# Fitting a helical minibinder to an archaeal HEPN domain

The chemical problem at this site is to cover a strip of aromatic and aliphatic side chains while accommodating the charged and amide groups around it. The target is a HEPN domain-containing protein from Methanomicrobiales, possibly just one domain of it, and the binder is a 66-residue miniprotein that meets it with two helices and the connecting loop. Nothing here is measured: the structures are predicted, and every effect on binding comes from a computed assessment of the modelled interface.

Target sequence: MSFQWSHYIGIARFLLRNIDDINEEAAYRSAISRAYYAAFCHAKYYAKDNSGFIPENTADDHLILREHFRTSGKSDIVRSLQRLREWRNSSDYNDPSYKANEQIARQAIRQAETVINKLN

Starting binder: SKSLEELKAEFKQLMKELFALLKALDEAGDNEEELQAINKEAIAAMSKIEKSKAAVKEKKAEEANQ

At the start, the binder's first helix lays L18, F19, L22 and L25 along target Y8, I11, F14, L15 and the A26 region, while binder D26 pairs with target R34. The second helix runs from target W5 past F14 to R17 and N18. A script chooses the replacements, always in the binder, and each design is compared with the working design, the best so far.

## The surface around target F14

The first design combines F11Y, L18V and Q36L, and predicted affinity decreases sharply. Beforehand, binder F11 rests on target D21, binder L18 lies against target F14, and binder Q36 grazes the target's N-terminus. The new complex cannot be modelled with confidence, so there are no new contacts to read. Valine is shorter than leucine and less comfortable in a helix, which makes L18V a suspect, but the three changes cannot be separated.

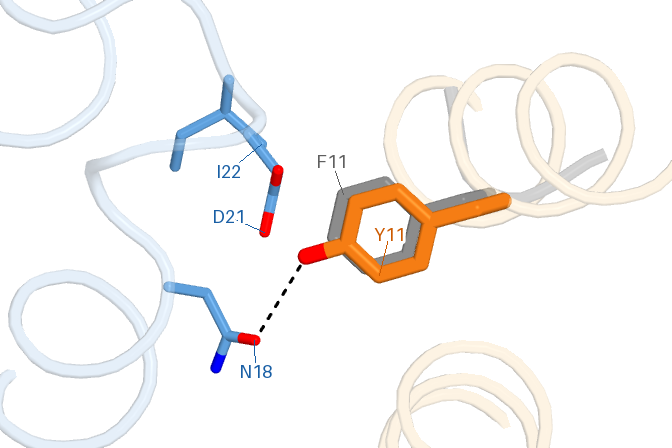
The F11Y replacement near target N18, D21 and I22, with the old side chain gray, the new one orange and target residues blue. Each close-up shows one of several predicted models, with close polar atoms joined by dashes; the description keeps to bonds found in a majority of the models.

With F11R, M46L and E50F, the predicted effect is strongly negative, and again there is no reliable pose. In the working design, binder M46 covers target I11 and F14, while binder E50 touches F14 and forms a salt bridge with target R17. Phenylalanine cannot keep that charge pair, and branched leucine may not fit where flexible methionine does, though neither idea is tested alone.

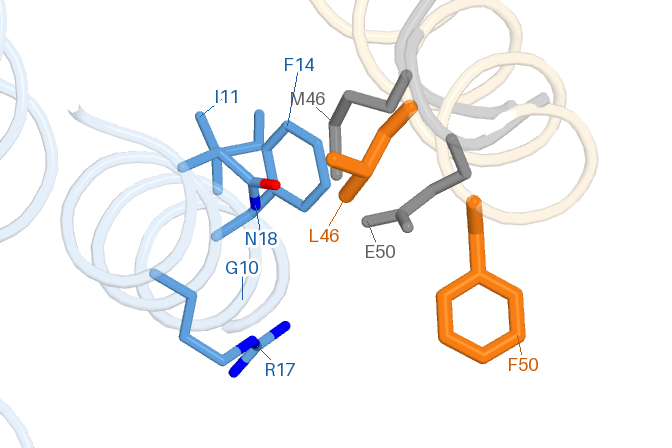
M46L and E50F beside target I11, F14, R17 and N18.

A design carrying L22S and K53R underperforms badly in silico. Binder L22 had sat against target I11 and L15, and binder K53 had hydrogen-bonded to target N18 and the backbone of R17. The new binding geometry is too uncertain to interpret. I would suspect the serine, a small polar group in the middle of a nonpolar face, although the bulkier arginine could also contribute.

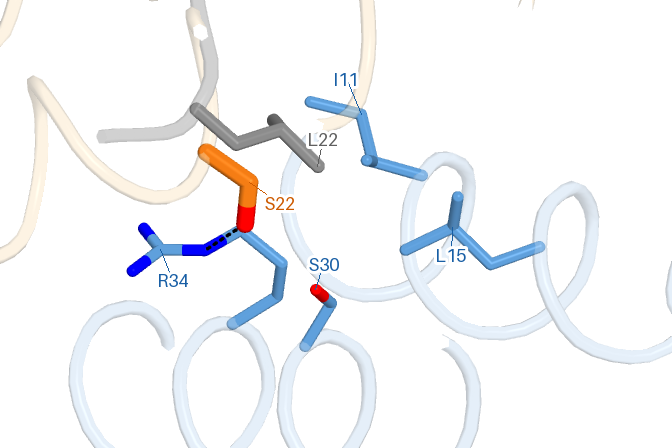
L22S with target I11, L15, S30 and R34.

Next come K12W, E32I and E50Q, and predicted affinity decreases. Binder W12 reaches target I22, where the lysine only brushed D21, and binder I32 makes a marginal contact with target F3. Binder Q50 stays on target F14 but loses the salt bridge to R17, and binder F11 leaves target D21. The added nonpolar contacts apparently fail to cover these losses.

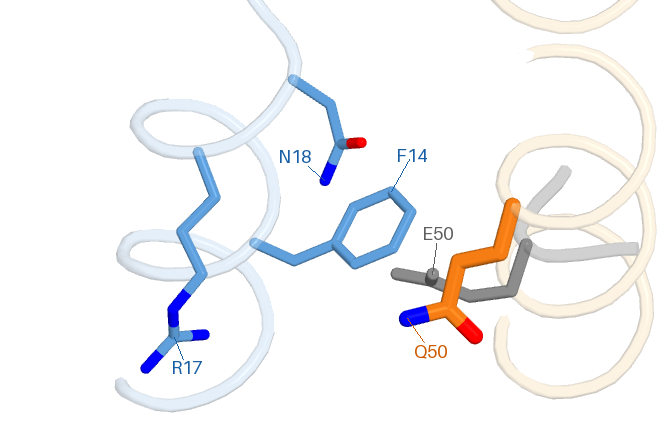
E50Q beside target F14, R17 and N18.

The pair E32D and E50R also underperforms in silico. Binder D32 gains a hydrogen bond to target Y45, where the glutamate had no stable partner. Binder R50 still touches target F14, but now brings a positive charge near R17. This design and the previous one both give up the same salt bridge, which suggests that the acid helps in this pose.

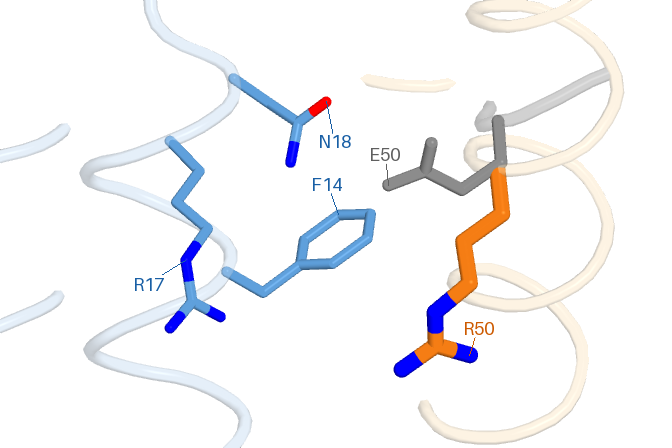
E50R beside target F14, R17 and N18.

For Q36M with I49M, the predicted effect is negative. Binder M36 loses the glutamine's faint contact with target M1 and F3, while binder M49 touches target F14 just as isoleucine did. Nearby, binder K53 loses its hydrogen bond to the backbone of target R17, so the methionine may disturb its neighbor while adding nothing new. The working design is still the starting sequence.

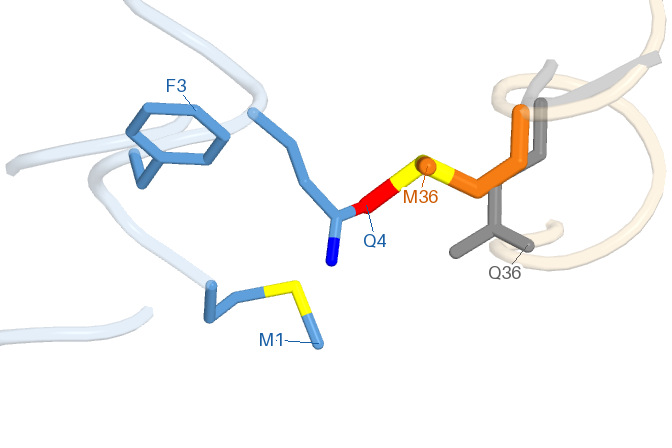
Q36M near target M1, F3 and Q4.

## The target's N-terminal aromatics and the loop after N18

F11Y, K12R and L35A together outperform the start in silico by a wide margin. Binder Y11 trades the phenylalanine's contact with target D21 for a hydrogen bond to the backbone of target N18, while binder R12 has no steady partner. At the other end, binder A35 touches target F3 as well as W5, and binder E32 settles against W5. Binder M15 and F19 lose target I22, and binder I43 loses target H7.

I read this as a reseating of the binder, perhaps because alanine lets the second helix approach the aromatic rings, but no single replacement can take the credit. F11Y also appeared in the first design, so the tyrosine is clearly tolerable in the right company. All three replacements enter the working design.

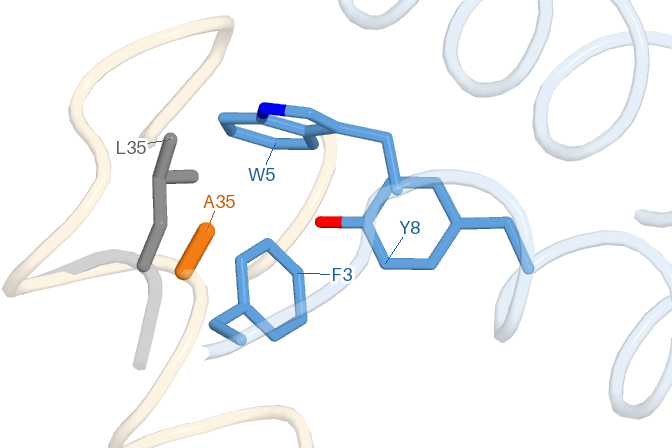
L35A against target F3, W5 and Y8.

When F19G, M46R and E50N are introduced, predicted affinity decreases steeply. Binder F19 had covered target L15, N23, A26, A27 and S30; glycine gives up that whole patch and is also a poor helix former. Binder R46 keeps target F14 but loses I11, and binder N50 hardly reaches F14. The loss of nonpolar coverage on both helices is the likely cause.

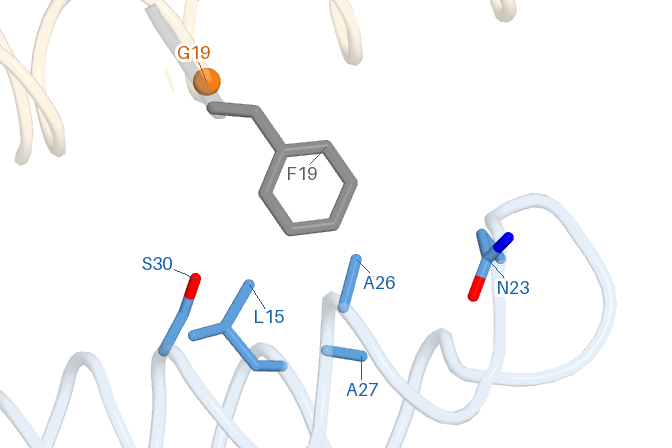
F19G facing target L15, N23, A26, A27 and S30.

F19I with N39Y has a positive predicted effect. Binder I19 holds on to target N23, A26 and A27 while letting go of L15 and S30. Binder N39 touched only target F3, whereas Y39 spreads over F3, H7, Y8 and I11, a surface well suited to a broad ring. Elsewhere, binder Y11 adds a hydrogen bond to target N18 and a contact with D20, and binder R12 forms a salt bridge with target D21. The new ring is the appealing explanation, but the isoleucine may help the first helix settle. Both are carried forward.

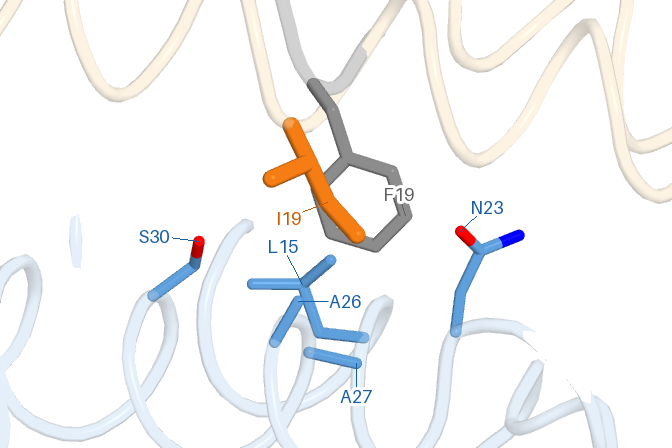
F19I facing target L15, N23, A26, A27 and S30.

N31S and E32Q leave predicted affinity essentially unchanged. Binder residue 31 only skims target W5 in either form, and binder Q32 lies on target F3 and W5 as the glutamate did. The contact at 32 seems to need no charge. The working design stays as it is.

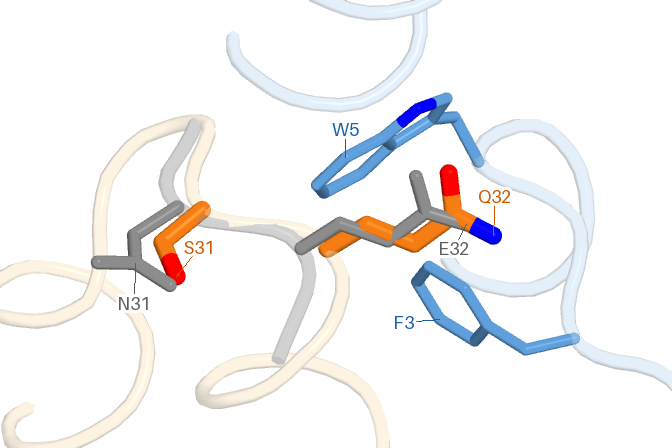
E32Q and N31S beside target F3 and W5.

## The polar margins and the strip between them

The predicted effect of Y11F with D26E is neutral, and neither is kept. Binder F11 loses the hydrogen bonds to target N18 but rests against N18 and D20. Binder E26 keeps the aspartate's hydrogen bond to target S33, its contact with Y37 and its salt bridge to R88, though not the one to R34. Unless the two changes cancel, neither the hydroxyl nor the exact length of the acid is critical.

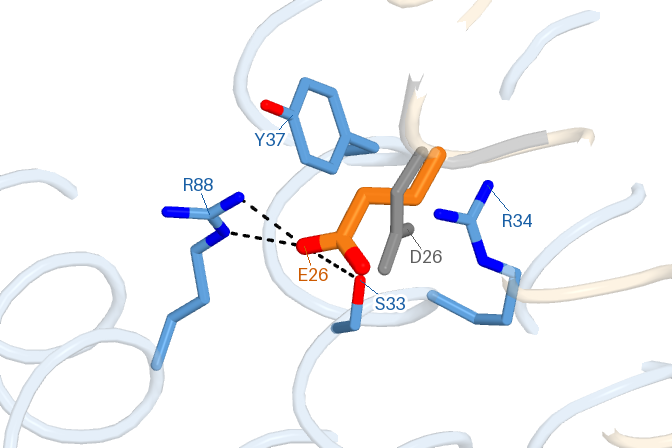
D26E among target S33, R34, Y37 and R88.

L18V and L25I make a design that underperforms heavily in silico. Binder V18 leaves target F14 and only grazes L15. Binder I25 scarcely meets target Y8, where leucine lay against both Y8 and R34. Small gains at target S30 and N18 accompany lost contacts at N18, N23 and K44. These replacements look conservative, but branching next to the backbone changes a side chain's reach and strains a helix. L18V has now featured in two large losses, though never alone.

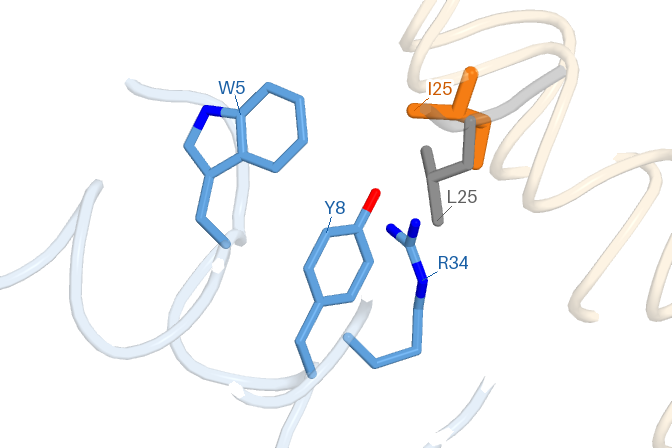
L25I near target W5, Y8 and R34.

Predicted affinity holds roughly steady with R12K and M46E, which are not adopted. Binder K12 reproduces the arginine's contacts, including the salt bridge to target D21. Binder E46 stays on target F14 but loses I11, and binder Y11 slips off target D20. The earlier arginine at 46 also lost I11, so that contact alone is unlikely to explain the large drop in that design.

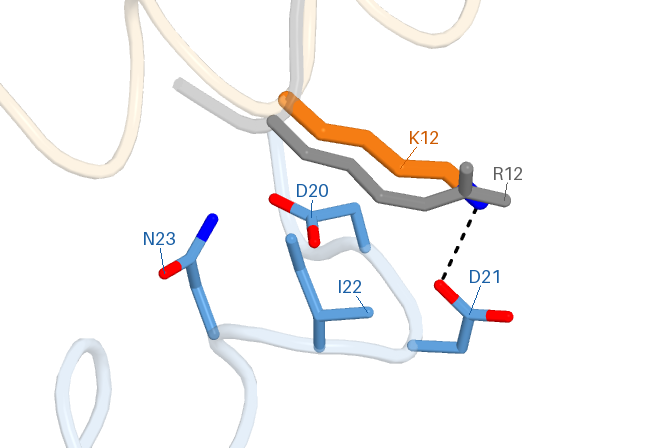
R12K beside target D20, D21, I22 and N23.

Combining K16L, Y39E and K53M has a severely negative predicted effect. Binder residue 16 remains at the fringe of target N23. Binder E39 retains only target F3, abandoning H7, Y8 and I11, and binder M53 cannot make the lysine's hydrogen bonds to target N18 and the R17 backbone. Binder D30 also packs less closely against target K44. Both ends of the second helix lose their grip, and either could account for much of the decrease.

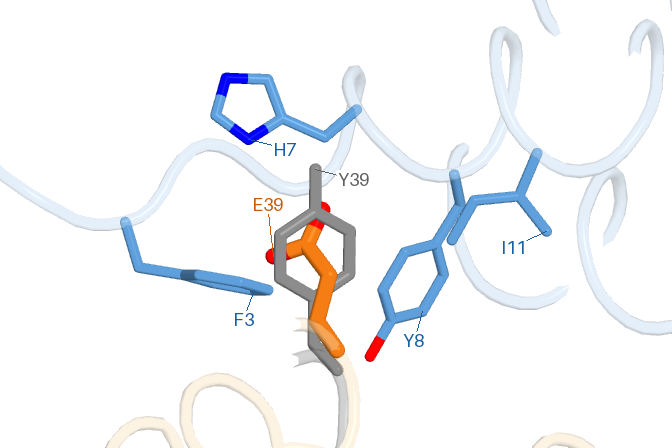
Y39E facing target F3, H7, Y8 and I11.

## The binder loop near target K44

R12A, D30S and N31S perform about as well as the working design in silico, and it is retained. Binder A12 loses target D20 and the salt bridge to D21, but keeps I22 and its own backbone hydrogen bond to N23. Binder S30 exchanges the salt bridge with target K44 for a hydrogen bond and keeps its backbone bond to Y45. It also removes a negative charge near target D61, which may offset the loss. Binder S31 remains peripheral, while binder Y11 and I49 gain packing against target N18.

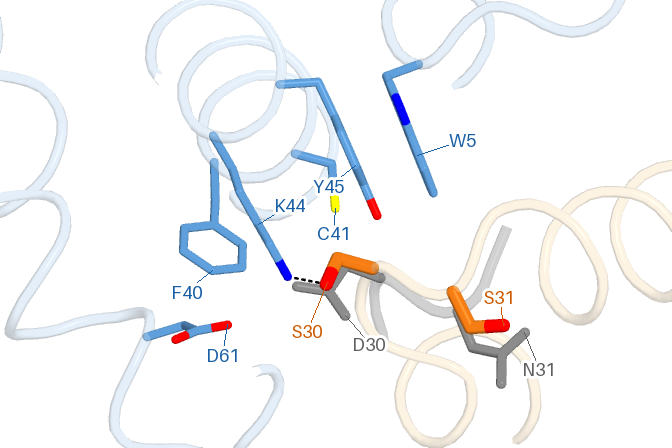
D30S and N31S near target W5, K44, Y45 and D61.

With D26E and D30M, predicted affinity decreases. Binder E26 retains all the aspartate's partners, but binder M30 turns toward target Y37 and C41, giving up K44 and the backbone bond to Y45. Contacts shift further away too: binder L22 loses target L15 and binder M46 loses target I11, despite some gains at L15, S30 and Y8. Since D26E was tolerated earlier, the methionine is the likelier cause. Serine preserved the loop's polar attachment, and methionine does not.

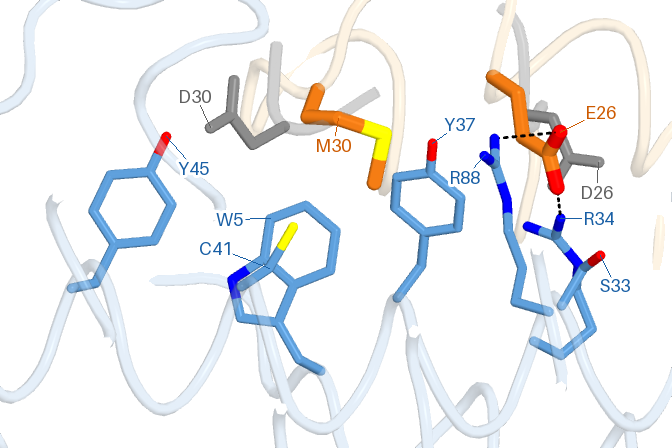
D30M and D26E with target S33, R34, Y37, C41, Y45 and R88.

## What the site asks of a binder

The best design overall carries F11Y, K12R, F19I, L35A and N39Y. It far outperforms the start in silico, and its interface is modelled with confidence.

Its sequence: SKSLEELKAEYRQLMKELIALLKALDEAGDNEEEAQAIYKEAIAAMSKIEKSKAAVKEKKAEEANQ

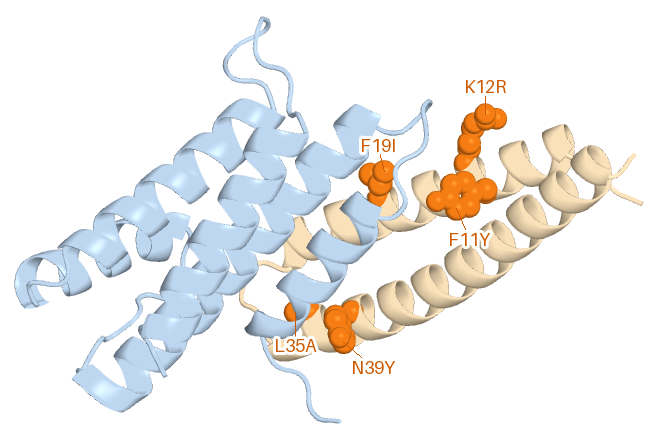
The whole final complex, with the target pale blue, the binder pale orange and side chains that differ from the start as orange spheres.

Because the replacements came in groups, these preferences are inferences. The predictions favor leucines at binder 18, 22 and 25, covering target F14, I11, L15 and Y8, and a substantial nonpolar residue at 19 over target A26 and A27. Against the target's N-terminal aromatics, they favor a small residue at binder 35 and a tyrosine at 39.

Around that core, the favored designs keep an acid at binder 26 facing target S33 and R88, a small polar residue at 30 for target K44 and Y45, and lysine at 53 for target N18 and the R17 backbone. Glutamate remains the safest choice at binder 50, although its starting salt bridge is absent from the best model. Binder 11 accepts either phenylalanine or tyrosine, and positions 12, 31, 32 and 46 allow some latitude.

The predictions disfavor shortening or beta-branching the core leucines, stripping the side chain from 19, putting an acid at 39, and replacing the polar groups at 30 or 53 with hydrophobic ones.